# Mutating an antibody Fv against an 8-oxo-dGTP diphosphatase

The surface this Fv covered on the 8-oxo-dGTP diphosphatase from Desulfonatronovibrio was an aromatic-rich stretch of strand and the helix beside it, with charged and polar residues around the edge. All structures and binding effects here were computed, not measured in a lab.

Target: MEWIKVAAGIVVKESLVLIVKRPPGKTLAGFWEFPGGKAEPGESVENALKRELQEEISIKPVDFWLWTSIKKSYDHINAHVHFFIVNSFEGQVHSREKQELIWIHPADINEKDFLPADREILKKVVHIL

Starting Fv: VH: EVQLVESGGGLVQPGGSLRLSCAASGFNIEFNITHWVRQAPGKGLEWVAGINTLMDETYYADSVKGRFTISADTSKNTAYLQMNSLRAEDTAVYYCARHKIPVGPYFDYWGQGTLVTVSS VL: DIQMTQSPSSLSASVGDRVTITCRASQDIFNNLAWYQQKPGKAPKLLISWANKLQSGVPSRFSGSGSGTDFTLTISSLQPEDFATYYCQQYDEHPVTFGQGTKVEIK

Predicted complex (target, then binder):
Amino acid sequence: MEWIKVAAGIVVKESLVLIVKRPPGKTLAGFWEFPGGKAEPGESVENALKRELQEEISIKPVDFWLWTSIKKSYDHINAHVHFFIVNSFEGQVHSREKQELIWIHPADINEKDFLPADREILKKVVHIL
Amino acid sequence: EVQLVESGGGLVQPGGSLRLSCAASGFNIEFNITHWVRQAPGKGLEWVAGINTLMDETYYADSVKGRFTISADTSKNTAYLQMNSLRAEDTAVYYCARHKIPVGPYFDYWGQGTLVTVSS
Amino acid sequence: DIQMTQSPSSLSASVGDRVTITCRASQDIFNNLAWYQQKPGKAPKLLISWANKLQSGVPSRFSGSGSGTDFTLTISSLQPEDFATYYCQQYDEHPVTFGQGTKVEIK
């Protein structure tokens, strides 16, 4: 079983981060998460980040860098999630996939509402912003 | 005031060992990435090692991998570089530098450096 | 590893001159480039990040431009305190690497 590459963006604006609510019909619908998604075959995680942020929330990341990555098994999928910090972007944030979006200080995020597999990362994000 | 103060440099023979310290003040090393960058006399800058303390991740240049170990003691707000199997080409001023996580992988504060001389 | 080549290796200039220093990457690094100033016996000082973002407290006569493989640091009107060695640094890909430096000397 091989590890699926996933890109996730911690999009920062004045100490706030952008989180998105998983839409109905997806696994774990209703939980909040950092925007992102799976890399396509042959796609780098950097390009996956750019594509997913454009597709989901209409932004082009400009100043971004790989902060950390974690390997996690979720359901019967093994994911290697790459967390990028996005310091600047072009475009105006809006949902293209009917998901709820909010800008929020990481410390104000109710952990129980956040995607379970990413709660440990969320705790650490509080400390770095 | 952000400060980084290196110590532990000196003269050591080839094959010897030395431990450098980087004492930080004005910020918490736990929530930042600490790096060592060296400069041989009359030469340019070379990145050596880094530690993402919060994530317990370490990174090394190929030239030092297996010989150098970076670590941190968050209770002392201090990072360390253990240098083993030293060679003449390791002779340099060693700087510690701060990589502030939200801004990017470049170095906004540097210490004044500590000289390591590897010579018979 | 990504190689960073600076040009020129050194230059002589007078106070008031416009100075340009170039930095070329061996592959596309997008905008992942920083510039540093280093005076003799001192640690490097960050001037510019993300190719063109001036750091707080850095005089506005310093500017950066470029993307991809070719980058430029410009000092619009050289001042006496600007005589130093300048380094570029890429951070697109591990390990981070520096250019060999450009020494700016008094004419």

Numbering runs sequentially along each chain, not by an antibody scheme. Initially, heavy CDR-H3 lay against target W65, CDR-H2 reached target W67, T68 and K124, and the light chain met target D63 through W65. Each design was built on the parent sequence, meaning the best one up to that point.

## Heavy N52→Q

Heavy N52, in CDR-H2, only grazed target W67. With N52→Q, predicted binding appeared enhanced, and this became the parent sequence. The glutamine hydrogen-bonded to W67, probably because an extra methylene brought its amide within reach, although heavy I33 lost contact with target W65.

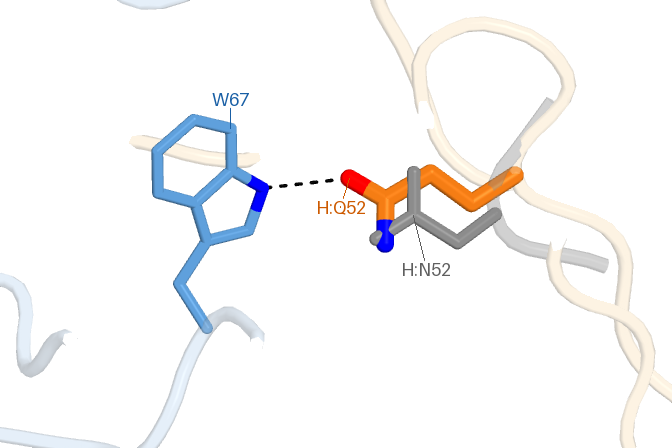
Heavy N52→Q beside target W67, with the old side chain gray, the new one orange and target residues blue. Each close-up shows one of several predicted models, with close polar atoms joined by dashes; some don't hold up in repeat predictions, and the text doesn't count them.

## Light N31→S

Light N31, in CDR-L1, hydrogen-bonded to target D63. According to the prediction, the N31→S variant bound far worse than the parent sequence and was dropped. Serine held no steady contact, and CDR-H3 contacts shifted too. Its hydroxyl was presumably too short to replace the amide.

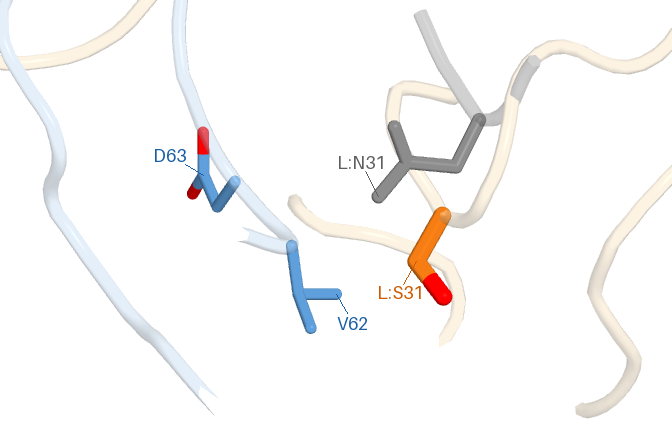
Light N31→S with target V62 and D63.

## Light D92→H

Light D92, in CDR-L3, had no lasting contact with the target. Benchmarked against the parent sequence, D92→H ranked about equally for predicted binding and was not kept. Histidine rested against target E46, but heavy I101 lost contacts with target W65 and W67, possibly offsetting any gain.

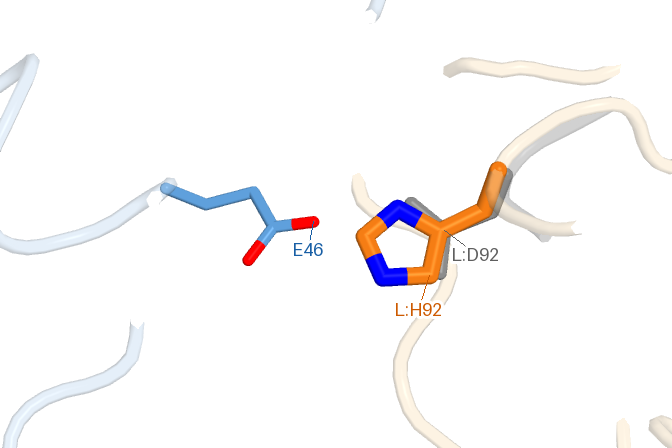
Light D92→H near target E46.

## Heavy P105→I + light F30→Y

Heavy P105, in CDR-H3, packed against target W65, while light F30, in CDR-L1, brushed target K50. Together these mutations strongly disfavored predicted binding and were discarded. No reliable complex was modelled, and this design alone could not separate their effects.

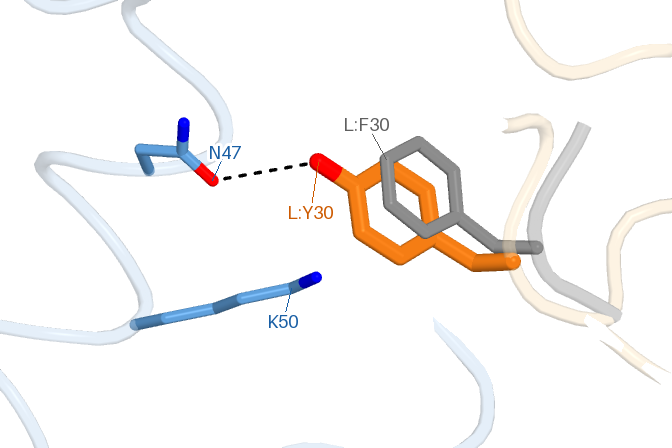
Light F30→Y with target N47 and K50.

## Heavy P105→L

Here only the proline against target W65 was replaced. Given P105→L, the Fv was expected to bind far worse, so proline stayed. Again there was no trustworthy pose. Proline restricts the backbone as well as offering a ring to pack on, so both leucine and isoleucine may have cost CDR-H3 its shape.

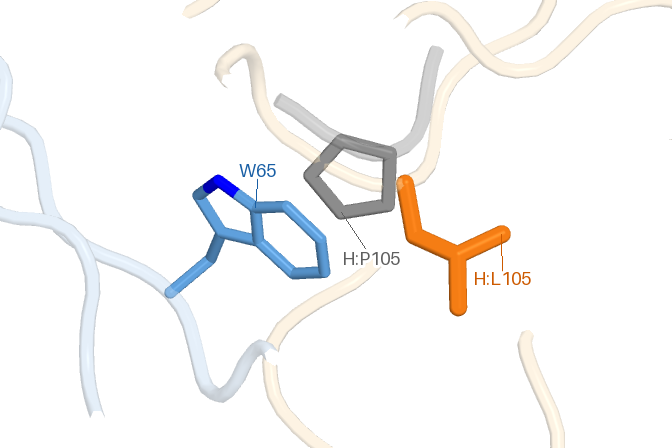
Heavy P105→L beside target W65.

## Heavy I101→L

Heavy I101, in CDR-H3, packed against target W65, W67 and I128, and its backbone hydrogen-bonded to W65. Taking on I101→L brought essentially no change in predicted binding, and isoleucine stayed. Leucine still touched W65 and I128, while the backbones of heavy P102 and V103 took over bonding to W65. The loop apparently adjusted around a similarly sized hydrophobe.

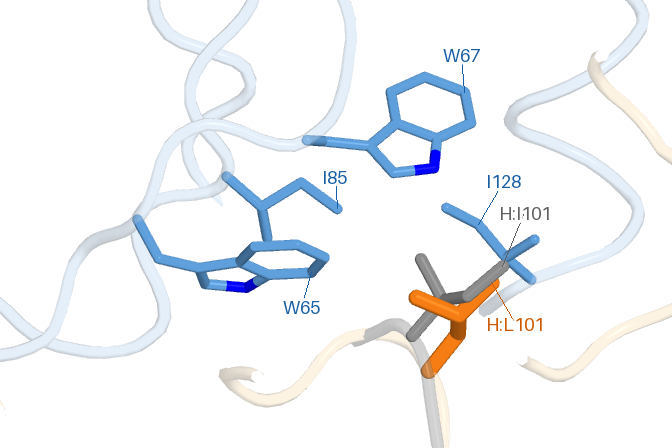
Heavy I101→L among target W65, W67, I85 and I128.

## Heavy Q52→S + light N31→L

Heavy Q52 hydrogen-bonded to target W67, and light N31 to target D63. In the presence of both mutations, predicted binding appeared greatly diminished, and neither was kept. No dependable pose emerged. Losing either amide could have been responsible, and leucine cannot donate a side-chain hydrogen bond to aspartate.

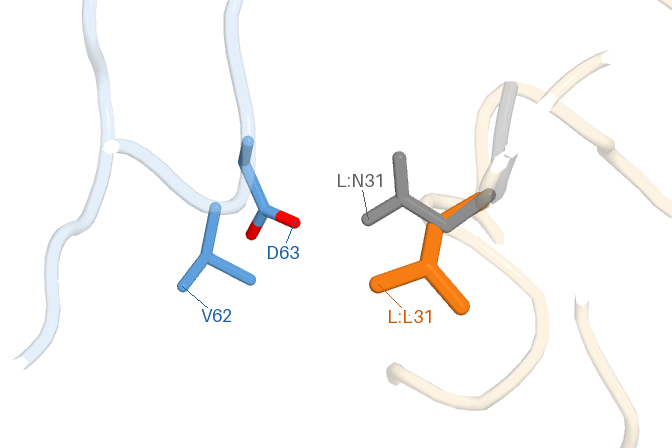
Light N31→L laid onto the earlier design's pose, with target V62 and D63.

## Heavy L54→W

Heavy L54, in CDR-H2, packed against target K124 and hydrogen-bonded to it through the backbone. The prediction had L54→W binding far worse than the parent sequence, so it was rejected. The complex could not be modelled confidently, though an indole may simply have been too bulky against this helix.

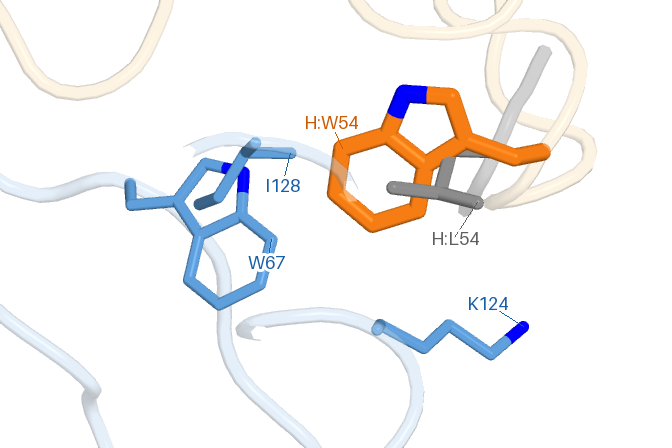
Heavy L54→W laid onto the earlier design's pose, with target W67, K124 and I128.

## Heavy V103→K + light N32→I

Heavy V103, in CDR-H3, made a backbone hydrogen bond to target N87, and light N32, in CDR-L1, hardly reached target F64. Against the parent sequence, the pair ranked higher for predicted binding, and both were carried forward.

Light I32 packed against target W65, whereas heavy K103 only skimmed N87. Extra hydrophobic cover on the tryptophan was a plausible reason, but neither mutation was tested alone. Elsewhere, light W50 gained contact with target N87, light F30 settled against target E46, and light D92 now sat near that same negative charge.

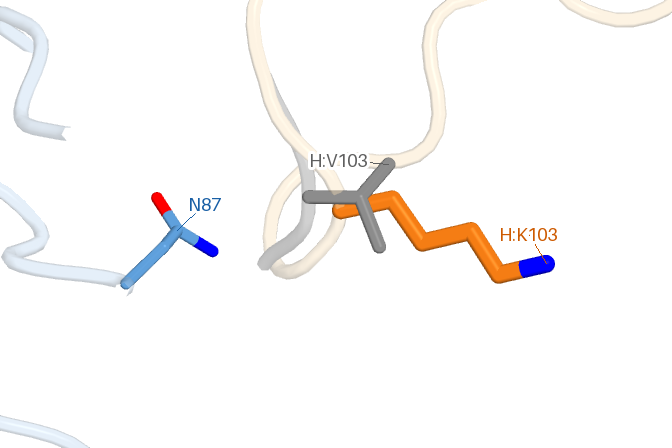
Heavy V103→K beside target N87.

## Light F30→Y

Light F30 now lay against target E46. On its own, F30→Y had a roughly neutral influence on predicted binding and was not adopted. Tyrosine packed the same way, so its hydroxyl seemingly added little. This also suggested that the proline mutation had caused the loss in the earlier pairing.

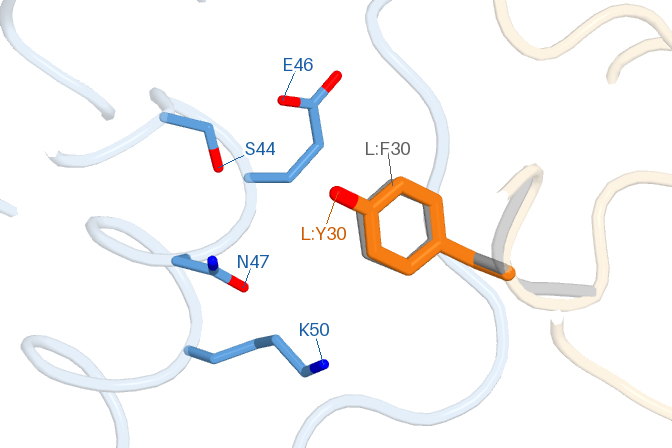
Light F30→Y with target S44, E46, N47 and K50.

## Heavy E57→T + light N31→W

Heavy E57, in CDR-H2, hydrogen-bonded to target T68, and light N31 to target D63 and the backbone of target V62. Given these mutations, the Fv would likely have bound far worse, and both were dropped. Threonine scarcely reached T68, tryptophan merely packed on V62, and light I32 came off target W65. Polar contacts vanished at both sites, so the blame could not be divided.

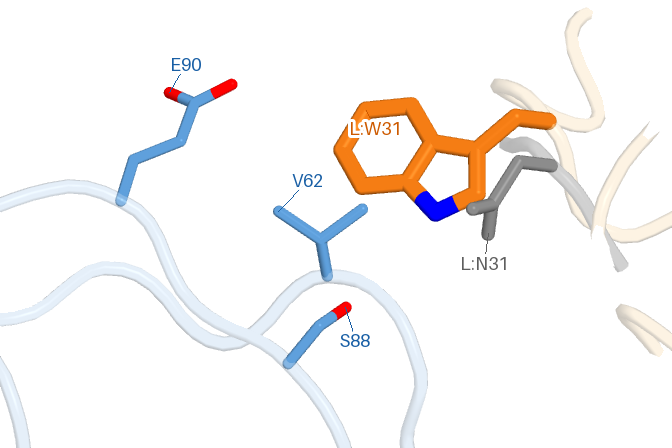
Light N31→W with target V62, S88 and E90, the old binder laid onto the new pose.

## Light W50→F

Light W50, in CDR-L2, spread across target D63, F64, W65 and N87. Switching to phenylalanine gave about the same predicted binding, and tryptophan stayed. The smaller ring touched only D63 and F64, which was apparently enough, while light F30 picked up target N47.

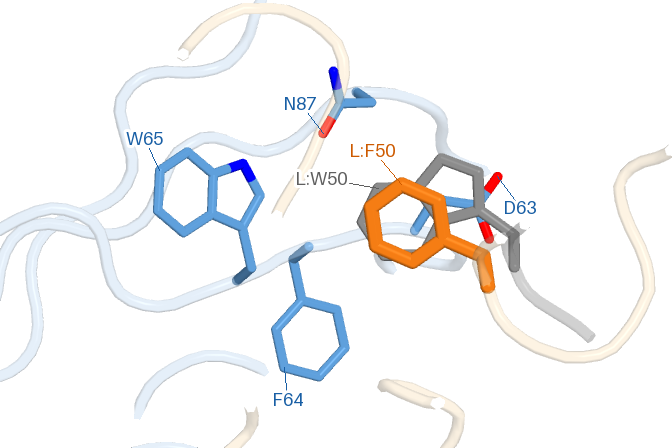
Light W50→F with target D63, F64, W65 and N87.

## Heavy G104→R + light F30→Y

Heavy G104, in CDR-H3, made glancing contact with target W65 and N87, and light F30 packed against target E46. With both mutations present, predicted binding appeared sharply diminished, and the design was set aside. No credible pose was found. Since F30→Y alone was neutral on this parent sequence, arginine was the likely cause, perhaps through crowding or a backbone shape that needed glycine.

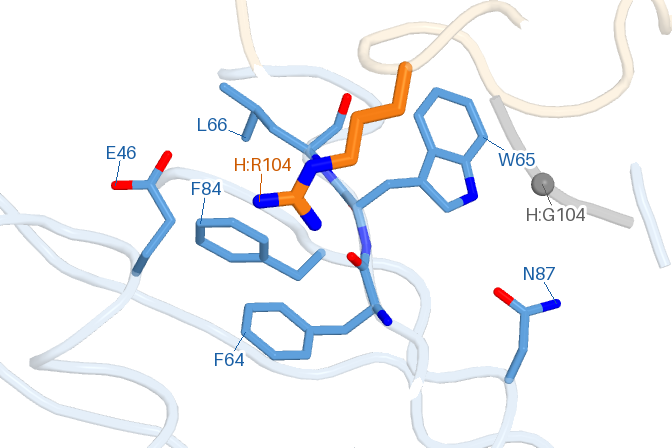
Heavy G104→R laid onto the earlier design's pose, with target E46, F64, W65, L66, F84 and N87.

## Heavy G104→S + light N31→W

Heavy G104 sat at the fringe of target W65 and N87, while light N31 bonded to target V62 and D63. This variant was predicted to bind far worse than the parent sequence and was not retained. Serine hydrogen-bonded to D63 and packed on W65, but tryptophan found no stable contact. Losing light N31 could explain the result, so serine's own effect remained unknown.

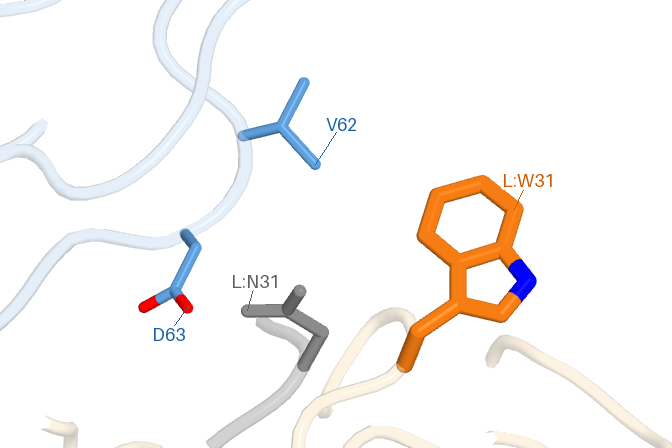
Light N31→W with target V62 and D63.

## Light D92→H

In this parent sequence, light D92 lay close to target E46, acid against acid. Benchmarked against it, D92→H ranked higher for predicted binding and was carried forward. Histidine hydrogen-bonded to E46, probably turning a repulsion into an attraction. The same mutation had been neutral when the aspartate had no steady contact, so its value seemed to depend on the intervening mutations.

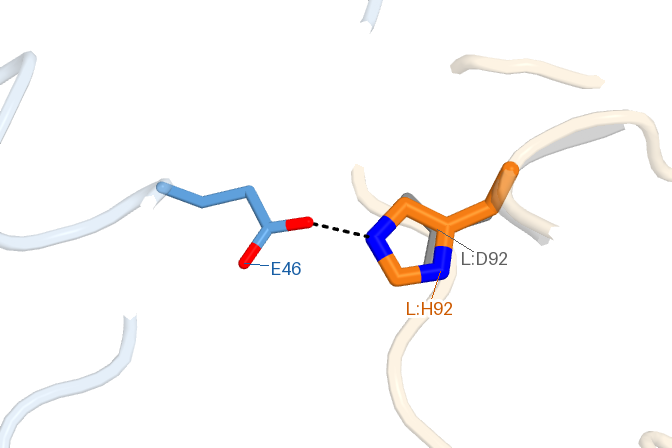
Light D92→H beside target E46.

## Light W50→V

Light W50 still covered target D63, F64, W65 and N87. Valine at this position disfavored predicted binding and was rejected. It reached only D63, and several heavy-chain contacts rearranged. Given that phenylalanine had been tolerated, the site seemed to need a broad side chain, though not specifically an indole.

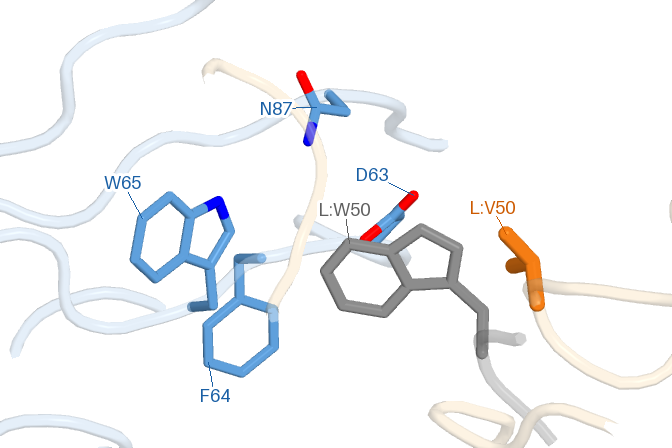
Light W50→V with target D63, F64, W65 and N87.

## Heavy P105→L

Heavy P105 still packed against target W65. Given P105→L in this newer background, the Fv was expected to bind far worse, and proline was retained. This time a pose was available: leucine made no steady contact, and heavy M55 and P102 left target I121 and I128, respectively. That fitted the idea that proline held the loop in place.

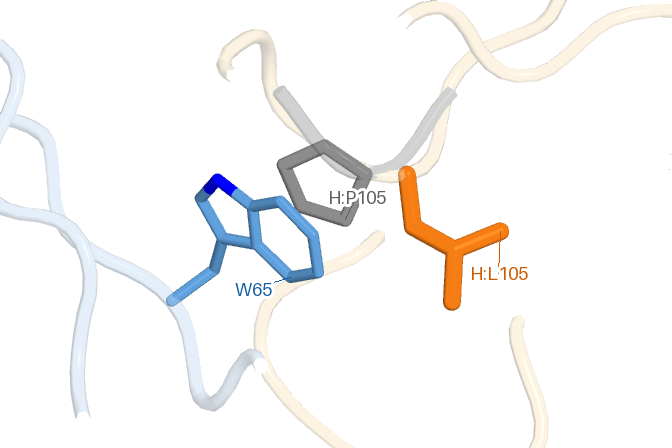
Heavy P105→L next to target W65.

## The best design and what the target wants

The best design carried heavy N52→Q + heavy V103→K + light N32→I + light D92→H. Its predicted binding was far better than the starting Fv's, and its interface was modelled with confidence.

Final Fv: VH: EVQLVESGGGLVQPGGSLRLSCAASGFNIEFNITHWVRQAPGKGLEWVAGIQTLMDETYYADSVKGRFTISADTSKNTAYLQMNSLRAEDTAVYYCARHKIPKGPYFDYWGQGTLVTVSS VL: DIQMTQSPSSLSASVGDRVTITCRASQDIFNILAWYQQKPGKAPKLLISWANKLQSGVPSRFSGSGSGTDFTLTISSLQPEDFATYYCQQYHEHPVTFGQGTKVEIK

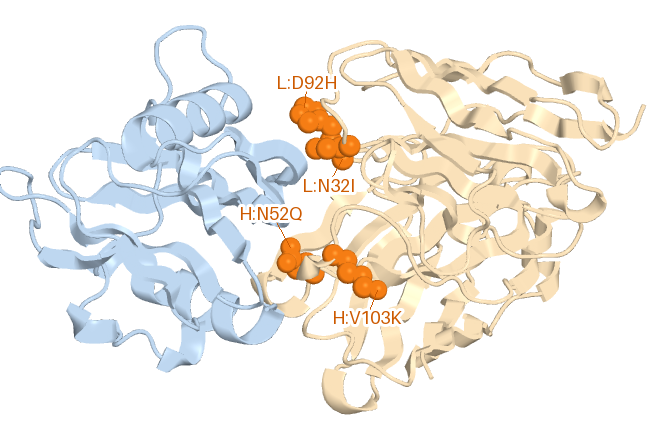
The final complex, with the target pale blue, the binder pale orange and side chains that differ from the start as orange spheres.

The predictions favored close packing around target W65, supplied by heavy H99, I101 and P105 and light I32 and W50. Heavy 105 did best as proline, heavy 101 accepted isoleucine or leucine, and light 50 preferred an aromatic ring. Light I32 and heavy K103 were supported only as a pair. Heavy F31, L54 and M55 provided hydrophobic cover for the helix bearing target K124 and H127.

Around that core, the predictions favored polar side chains of the right length: glutamine at heavy 52 for target W67, asparagine at light 31 for target V62 and D63, and histidine at light 92 once it sat near target E46. Heavy E57 and light K53 also bonded to target T68 and D63, respectively, though neither was tested alone.

They argued against replacing light N31 or heavy P105, adding bulk at heavy 54 or probably heavy 104, shrinking light 50 to valine, and leaving an acid next to target E46.